# Mutating a helical minibinder against ribosomal protein L29

The binder covered a helical face of the 50S ribosomal protein L29 from Candidatus Peregrinibacteria. On this face, a patch of leucine, isoleucine, alanine and cysteine lay beside a border rich in arginine and lysine. All structures and outcomes described here were predicted by computation, and none was checked by experiment.

Target sequence: MTKQTSIAELRRMQIKDLLGEIRAQEHTVSKLRLGVKLRKEKDTAKYRGEKRQLARMCTVLAEKQTEELPAQKPGSTVSVSQKSAAKHAHSPSKKS

Starting binder, 72 residues: MSEIQRLKMHLYRAIATTNVAAGRARRAGFSPRRTERIAERIFESLFDTMPELNRLEDRLDALAARAGGAHQ

Predicted complex (target, then binder):
């Protein structure tokens, strides 16, 4: 049984690495698909599971591409004070 | 980016969109069995093209490697 990479691991990968993993998963799915069609692979649940993994990987890829290269991303990058001195200005209150 | 890579990225996006839509349908109360069956039919159509795209990509990579190595 191939060990499936968790979604947390997939999210930590760079896009380049994730594309390589997706290509490997494509080959796995294609091999099982051919085996099922030729009646050599009897475990259709395995084939279905590998397809689900591929779909999960593609979903993570789409998230990374949107997150990494939005043409309009000013809403997510500039809330940080450059000097971070603003965070120095107030200590956390225990009462809150 | 090559035309083959562009097509592959398009297919990956279609797979992702299908997966997300299936998840939303299940959370909205649609039958999980029907939702999975529909998603699987879409995936099967997308997977039919994948081996040929991979073979074309491999040929382009081999041609690029040969051209780069043959030039002085």
């Amino acid at each position: 049984m191939t060990k499936q990479t968790s979604i947390a691991e997939l999210r930590r990968m760079q896009i380049k690495d994730l594309l390589g993993e997706i290509r490997a998963q494509e080959h796995t799915v294609s091999k099982l698909r051919l085996g099922v069609k030729l009646r050599k692979e009897k475990d259709t649940a395995k084939y279905r599971g590998e397809k689900r993994q591929l779909a999960r990987m593609c979903t993570v890829l789409a998230e990374k591409q949107t997150e990494e290269l939005p043409a309009q991303k000013p809403g997510s990058t500039v809330s940080v004070s450059q000097k971070s001195a603003a965070k120095h200005a107030h200590s956390p209150s225990k009462k809150s | 980016m090559s035309e083959i890579q562009r097509l592959k990225m398009h297919l990956y996006r279609a797979i992702a969109t299908t997966n997300v839509a299936a998840g939303r349908a299940r959370r909205a109360g649609f039958s999980p069995r029907r939702t999975e069956r529909i998603a699987e039919r879409i995936f099967e159509s997308l997977f039919d093209t994948m081996p040929e795209l991979n073979r074309l990509e491999d040929r382009l990579d081999a041609l690029a490697a040969r051209a780069g190595g043959a030039h002085q």

In the starting model, the binder's first helix laid M9, Y12, I15, A16 and N19 along a strip that included target L19, I22, A55, C58 and T59. The second helix placed F43 and F47 against target K51, L54 and A55, while its acidic side chains paired with target R23, R33, R48, K51 and R52. Every mutation below was made in the binder, on the best design so far.

## 1. Position 8

K8→Q, in the first helix, left predicted binding essentially unchanged. The lysine had formed a salt bridge with target E26 but also sat near the positive charge of target R23. Glutamine made no lasting contact, so an attraction and a repulsion may have been lost together. The starting design was retained.

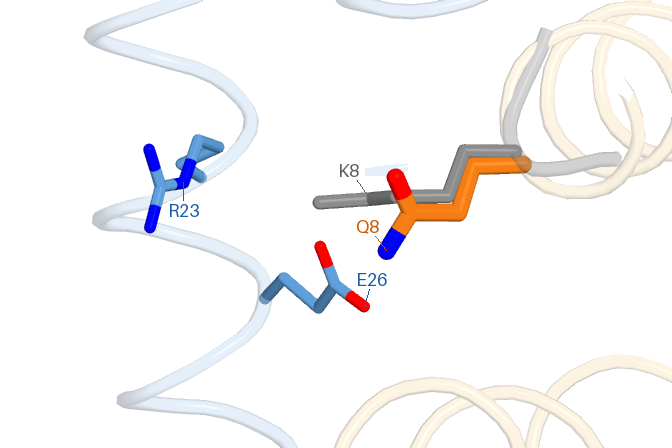
K8→Q beside target R23 and E26, with the old side chain gray, the new one orange and target residues blue. Throughout, dashed lines are the polar contacts of just the one model drawn; the text goes by what most predictions agree on, which may be fewer bonds.

## 2. Position 20

With V20→M, also in the first helix, the mutant came out level in the prediction. Valine had only grazed target T59, whereas the longer methionine rested against it. The added contact brought no evident benefit, and valine stayed.

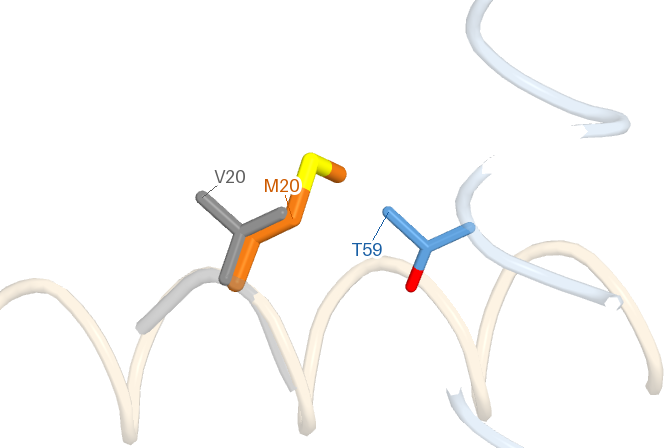
V20→M next to target T59.

## 3. Position 16

The A16→F mutant was predicted to bind much more weakly. In the first helix, alanine had fitted against target C58 and T59, but with phenylalanine the binder could not be placed reliably on the target. A ring probably needed more room than this close approach allowed, and the mutation was discarded.

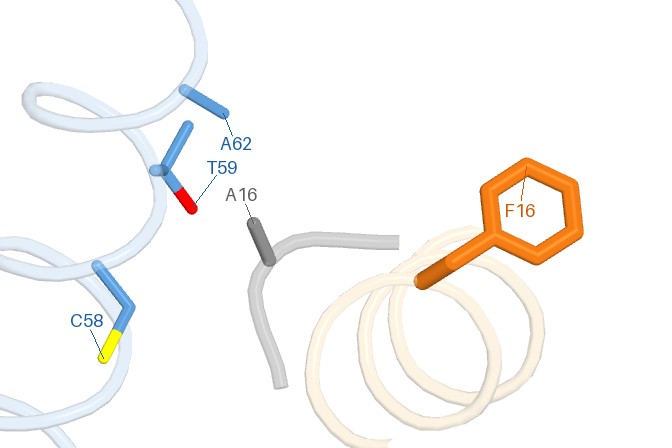
A16→F superposed on the earlier design's pose, with target C58, T59 and A62.

## 4. Position 54

N54→D, in the second helix, made no appreciable difference to predicted binding. Asparagine had hydrogen-bonded to target E26; aspartate, which cannot ordinarily donate such a bond, merely brushed target H27. The bond therefore seemed to contribute little, and the starting design remained in place.

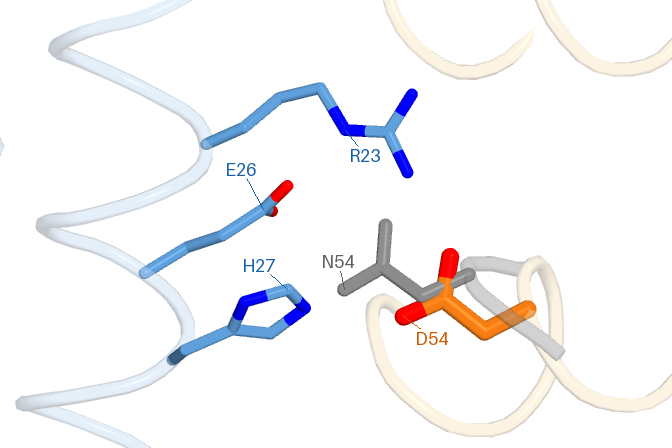
N54→D near target R23, E26 and H27.

## 5. Position 40

E40→D came out ahead in the prediction. Both acids formed a salt bridge from the second helix to target K51, but the neighbouring contacts shifted. Binder F43 left target A55 for K51 and L54, while binder F47 lost target K51 and gained E26. Aspartate is one methylene shorter and may have held the same charge pair with the helix better seated. This mutant became the best design so far.

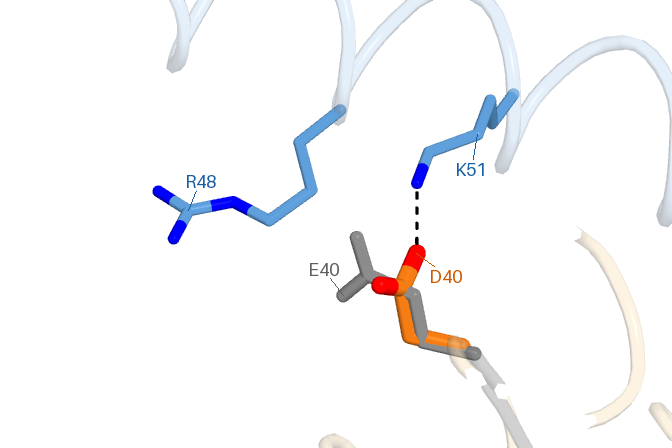
E40→D with target R48 and K51.

## 6. Positions 8 and 43

Combining K8→Q with F43→V greatly reduced predicted binding. Binder K8 had paired with target E26, and the F43 ring, on the second helix, had lain against target V29, K51 and L54. The mutant yielded no dependable binding arrangement and was dropped. Since K8→Q had been neutral in the starting design, loss of the ring was the likelier cause, although F43→V was not tried alone.

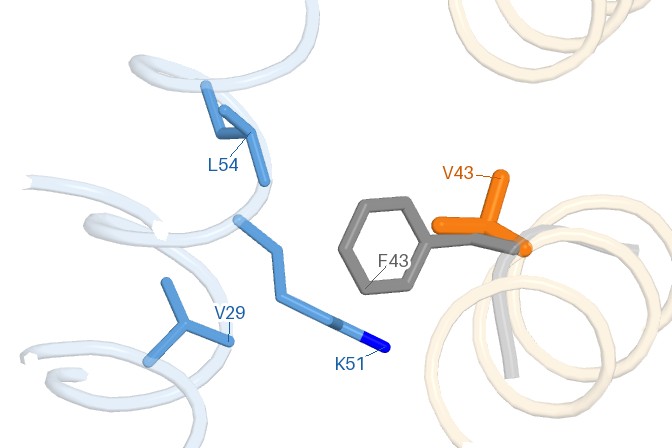
F43→V, from the double mutant, with target V29, K51 and L54.

## 7. Position 43

F43→N fell far behind in the prediction. Asparagine gave up the ring's contacts with target V29, K51 and L54 and scarcely reached A55. Binder F47 also shifted, from target E26 and S30 to K51. A small polar amide was presumably a poor cover for this largely nonpolar surface, and phenylalanine was kept.

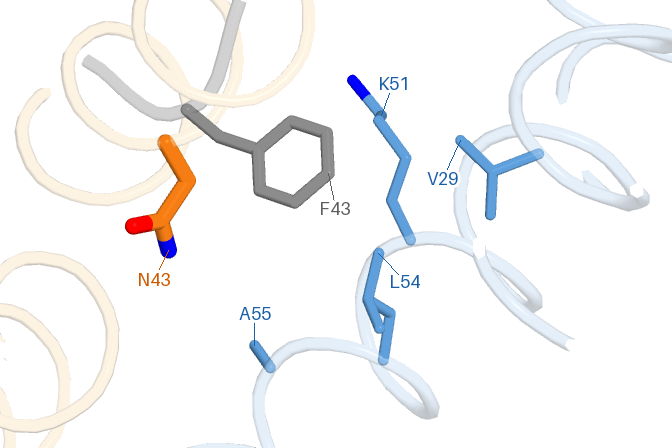
F43→N among target V29, K51, L54 and A55.

## 8. Positions 43 and 51

Predicted binding improved when F43→Y and P51→D were made together. Tyrosine settled against target A55 instead of V29, K51 and L54. Further along the second helix, proline had made no persistent contact, whereas aspartate hydrogen-bonded to target S30 and formed a salt bridge with R33. Binder D48 also gained a salt bridge to target K37, F47 returned to target K51, and N54 lost its bond to target E26.

Keeping an aromatic ring, adding an acid near the basic border and removing a proline from a helix could each have mattered, but their effects were not separated. Both mutations were carried forward in the new best design so far.

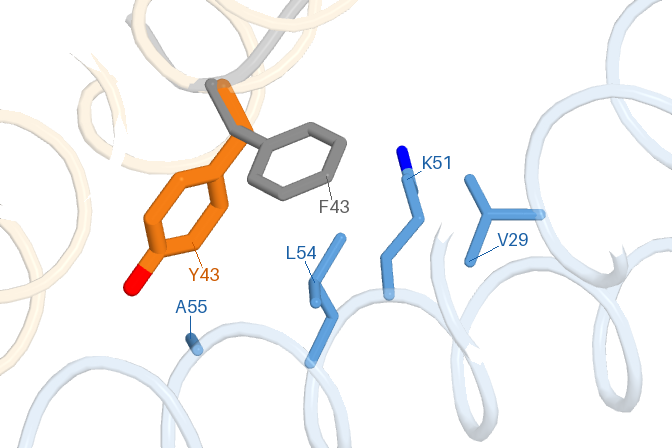
F43→Y, from the double mutant, with target V29, K51, L54 and A55.

## 9. Position 16

A16→Q sharply reduced predicted binding. Glutamine lay against target T59 and A62, giving up alanine's contact with C58, and binder F47 lost touch with target R33. Phenylalanine and glutamine differ greatly in polarity, yet both fared badly here, which pointed to size as the constraint. Alanine was retained.

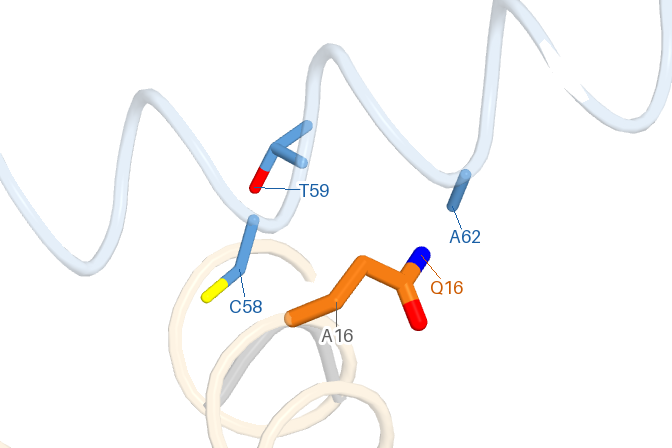
A16→Q with target C58, T59 and A62, the earlier binder superposed on the new pose.

## 10. Position 40

The D40→T mutant was predicted to bind more weakly. Uncharged threonine could not replace the salt bridge to target K51 and found no stable partner. Together with the earlier comparison against glutamate, this suggested that the site favoured a negative charge on a short side chain. Aspartate stayed.

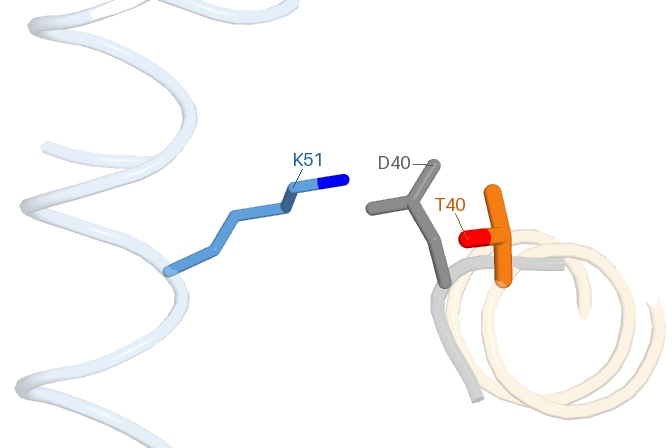
D40→T opposite target K51.

## 11. Positions 19 and 44

N19→F together with E44→F came out well behind in the prediction. On the first helix, phenylalanine kept asparagine's contact with target A55 but lost its hydrogen bond to T59. On the second, glutamate's salt bridges to target R33 and K51 and its hydrogen bond to target Y47 gave way to simple packing against R33. The salt bridges from binder K8 to target E26 and from binder D48 to target K37 also disappeared.

Nonpolar rings apparently could not substitute for these polar interactions, though the share due to each mutation was unresolved. Neither was kept.

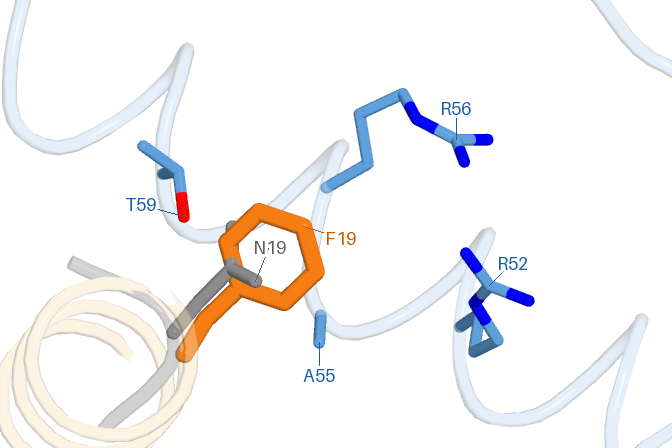
N19→F, from the double mutant, with target R52, A55, R56 and T59.

## 12. Position 19

For N19→P, the prediction was much weaker binding. Proline retained neither the contact with target A55 nor the hydrogen bond to T59, and binder F47 and D48 lost target R33 and K37, respectively. Proline also lacks the backbone amide hydrogen that a helix needs, so distortion may have compounded the loss of contacts. The mutant was set aside.

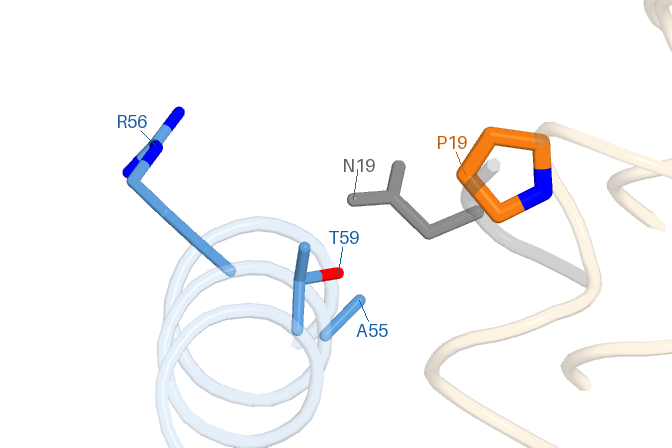
N19→P near target A55, R56 and T59.

## 13. Position 43

Y43→I came out behind in the prediction. Tyrosine had rested on target A55, but isoleucine held no consistent contact, and binder Y12 lost target L19 and L61. Isoleucine is strongly hydrophobic, so nonpolar character alone seemed insufficient. The results with valine and asparagine likewise fitted a need for the reach and broad face of an aromatic ring. Tyrosine remained.

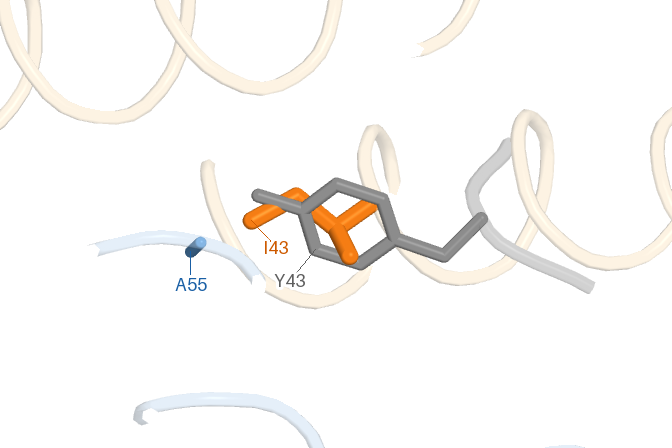
Y43→I beside target A55.

## 14. Position 7

Predicted binding was about the same after L7→I. Neither side chain at this first-helix position engaged the target consistently, so a neutral exchange of isomers was unsurprising. Binder N54 regained its hydrogen bond to target E26 without evident benefit, and leucine was kept.

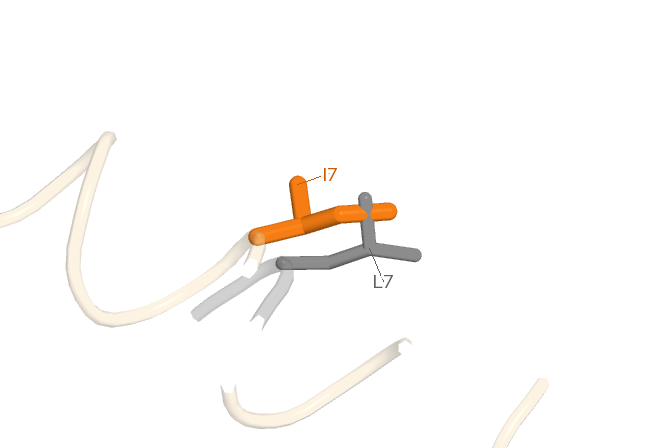
L7→I, with no target residue near enough to be drawn.

## 15. Position 48

D48→E, in the second helix, neither raised nor lowered predicted binding appreciably. Aspartate had paired with target R33 and K37. Glutamate lost K37 but kept the salt bridge to R33 and lay along that arginine, which binder F47 no longer contacted. Either acid seemed to serve, and the best design so far was unchanged.

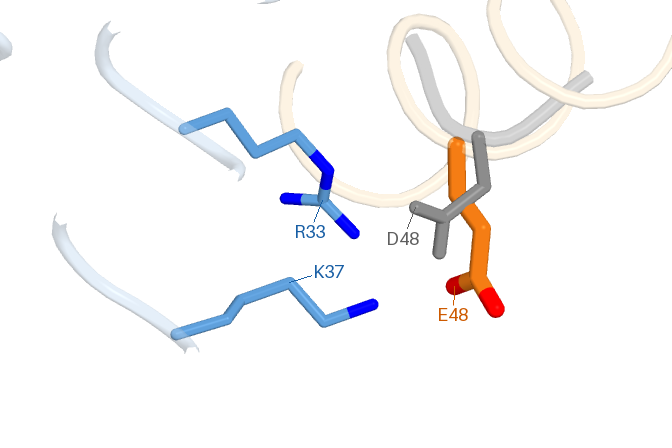
D48→E with target R33 and K37.

## 16. Position 47

The F47→L mutant was predicted to bind more tightly. Leucine preserved the second helix's packing against target V29, R33 and K51 while giving up L54. Binder N54 recovered its bond to target E26, K8 no longer sat close to target R23, and E36 lost its salt bridge to target R48. These changes did not clearly explain the gain, though a smaller hydrophobic side chain may have fitted more easily between the long basic ones. The mutation was adopted.

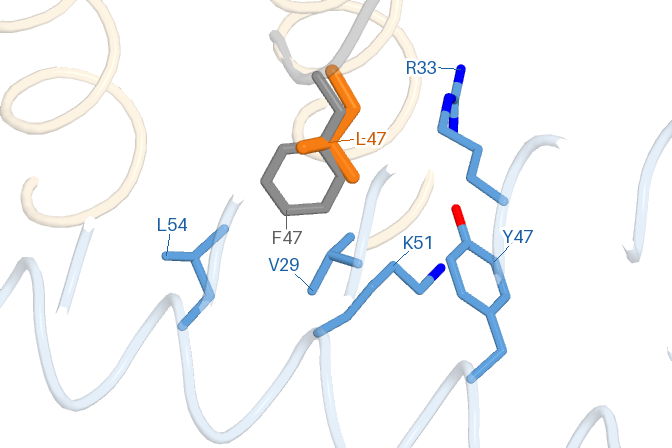
F47→L among target V29, R33, Y47, K51 and L54.

## The resulting design and what the target favoured

The best design overall carried E40→D, F43→Y, F47→L and P51→D, all in the second helix. It came out far ahead of the starting design in the prediction, and its interface was modelled with confidence.

Final binder: MSEIQRLKMHLYRAIATTNVAAGRARRAGFSPRRTERIADRIYESLLDTMDELNRLEDRLDALAARAGGAHQ

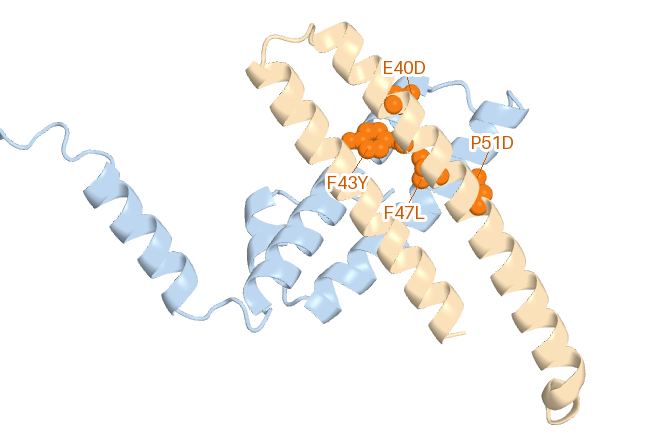
The final complex, with the target pale blue, the binder pale orange and side chains that differ from the start as orange spheres.

On the first helix, the predictions favoured a small residue at binder position 16, against target C58 and T59, and retention of asparagine at 19, hydrogen-bonded to T59. Binder M9, Y12 and I15 covered target L19, I22, A55 and C58, but were never mutated, so their importance was inferred from contacts alone.

On the second helix, the predictions favoured an aromatic ring at binder position 43 and leucine over phenylalanine at 47, surrounded by acids facing the basic border. Aspartate was preferred at 40, opposite target K51, and either acid served at 48, opposite target R33. Binder E44 and D51 also paired with target R33, although each was examined only in a double mutant. The substitutions tried singly at binder positions 7, 8, 20 and 54 mattered little.

The changes to avoid, according to the predictions, were added bulk at binder position 16, proline at 19, loss of charge at 40, a non-aromatic side chain at 43, and the joint replacement of the polar residues at 19 and 44 with phenylalanine.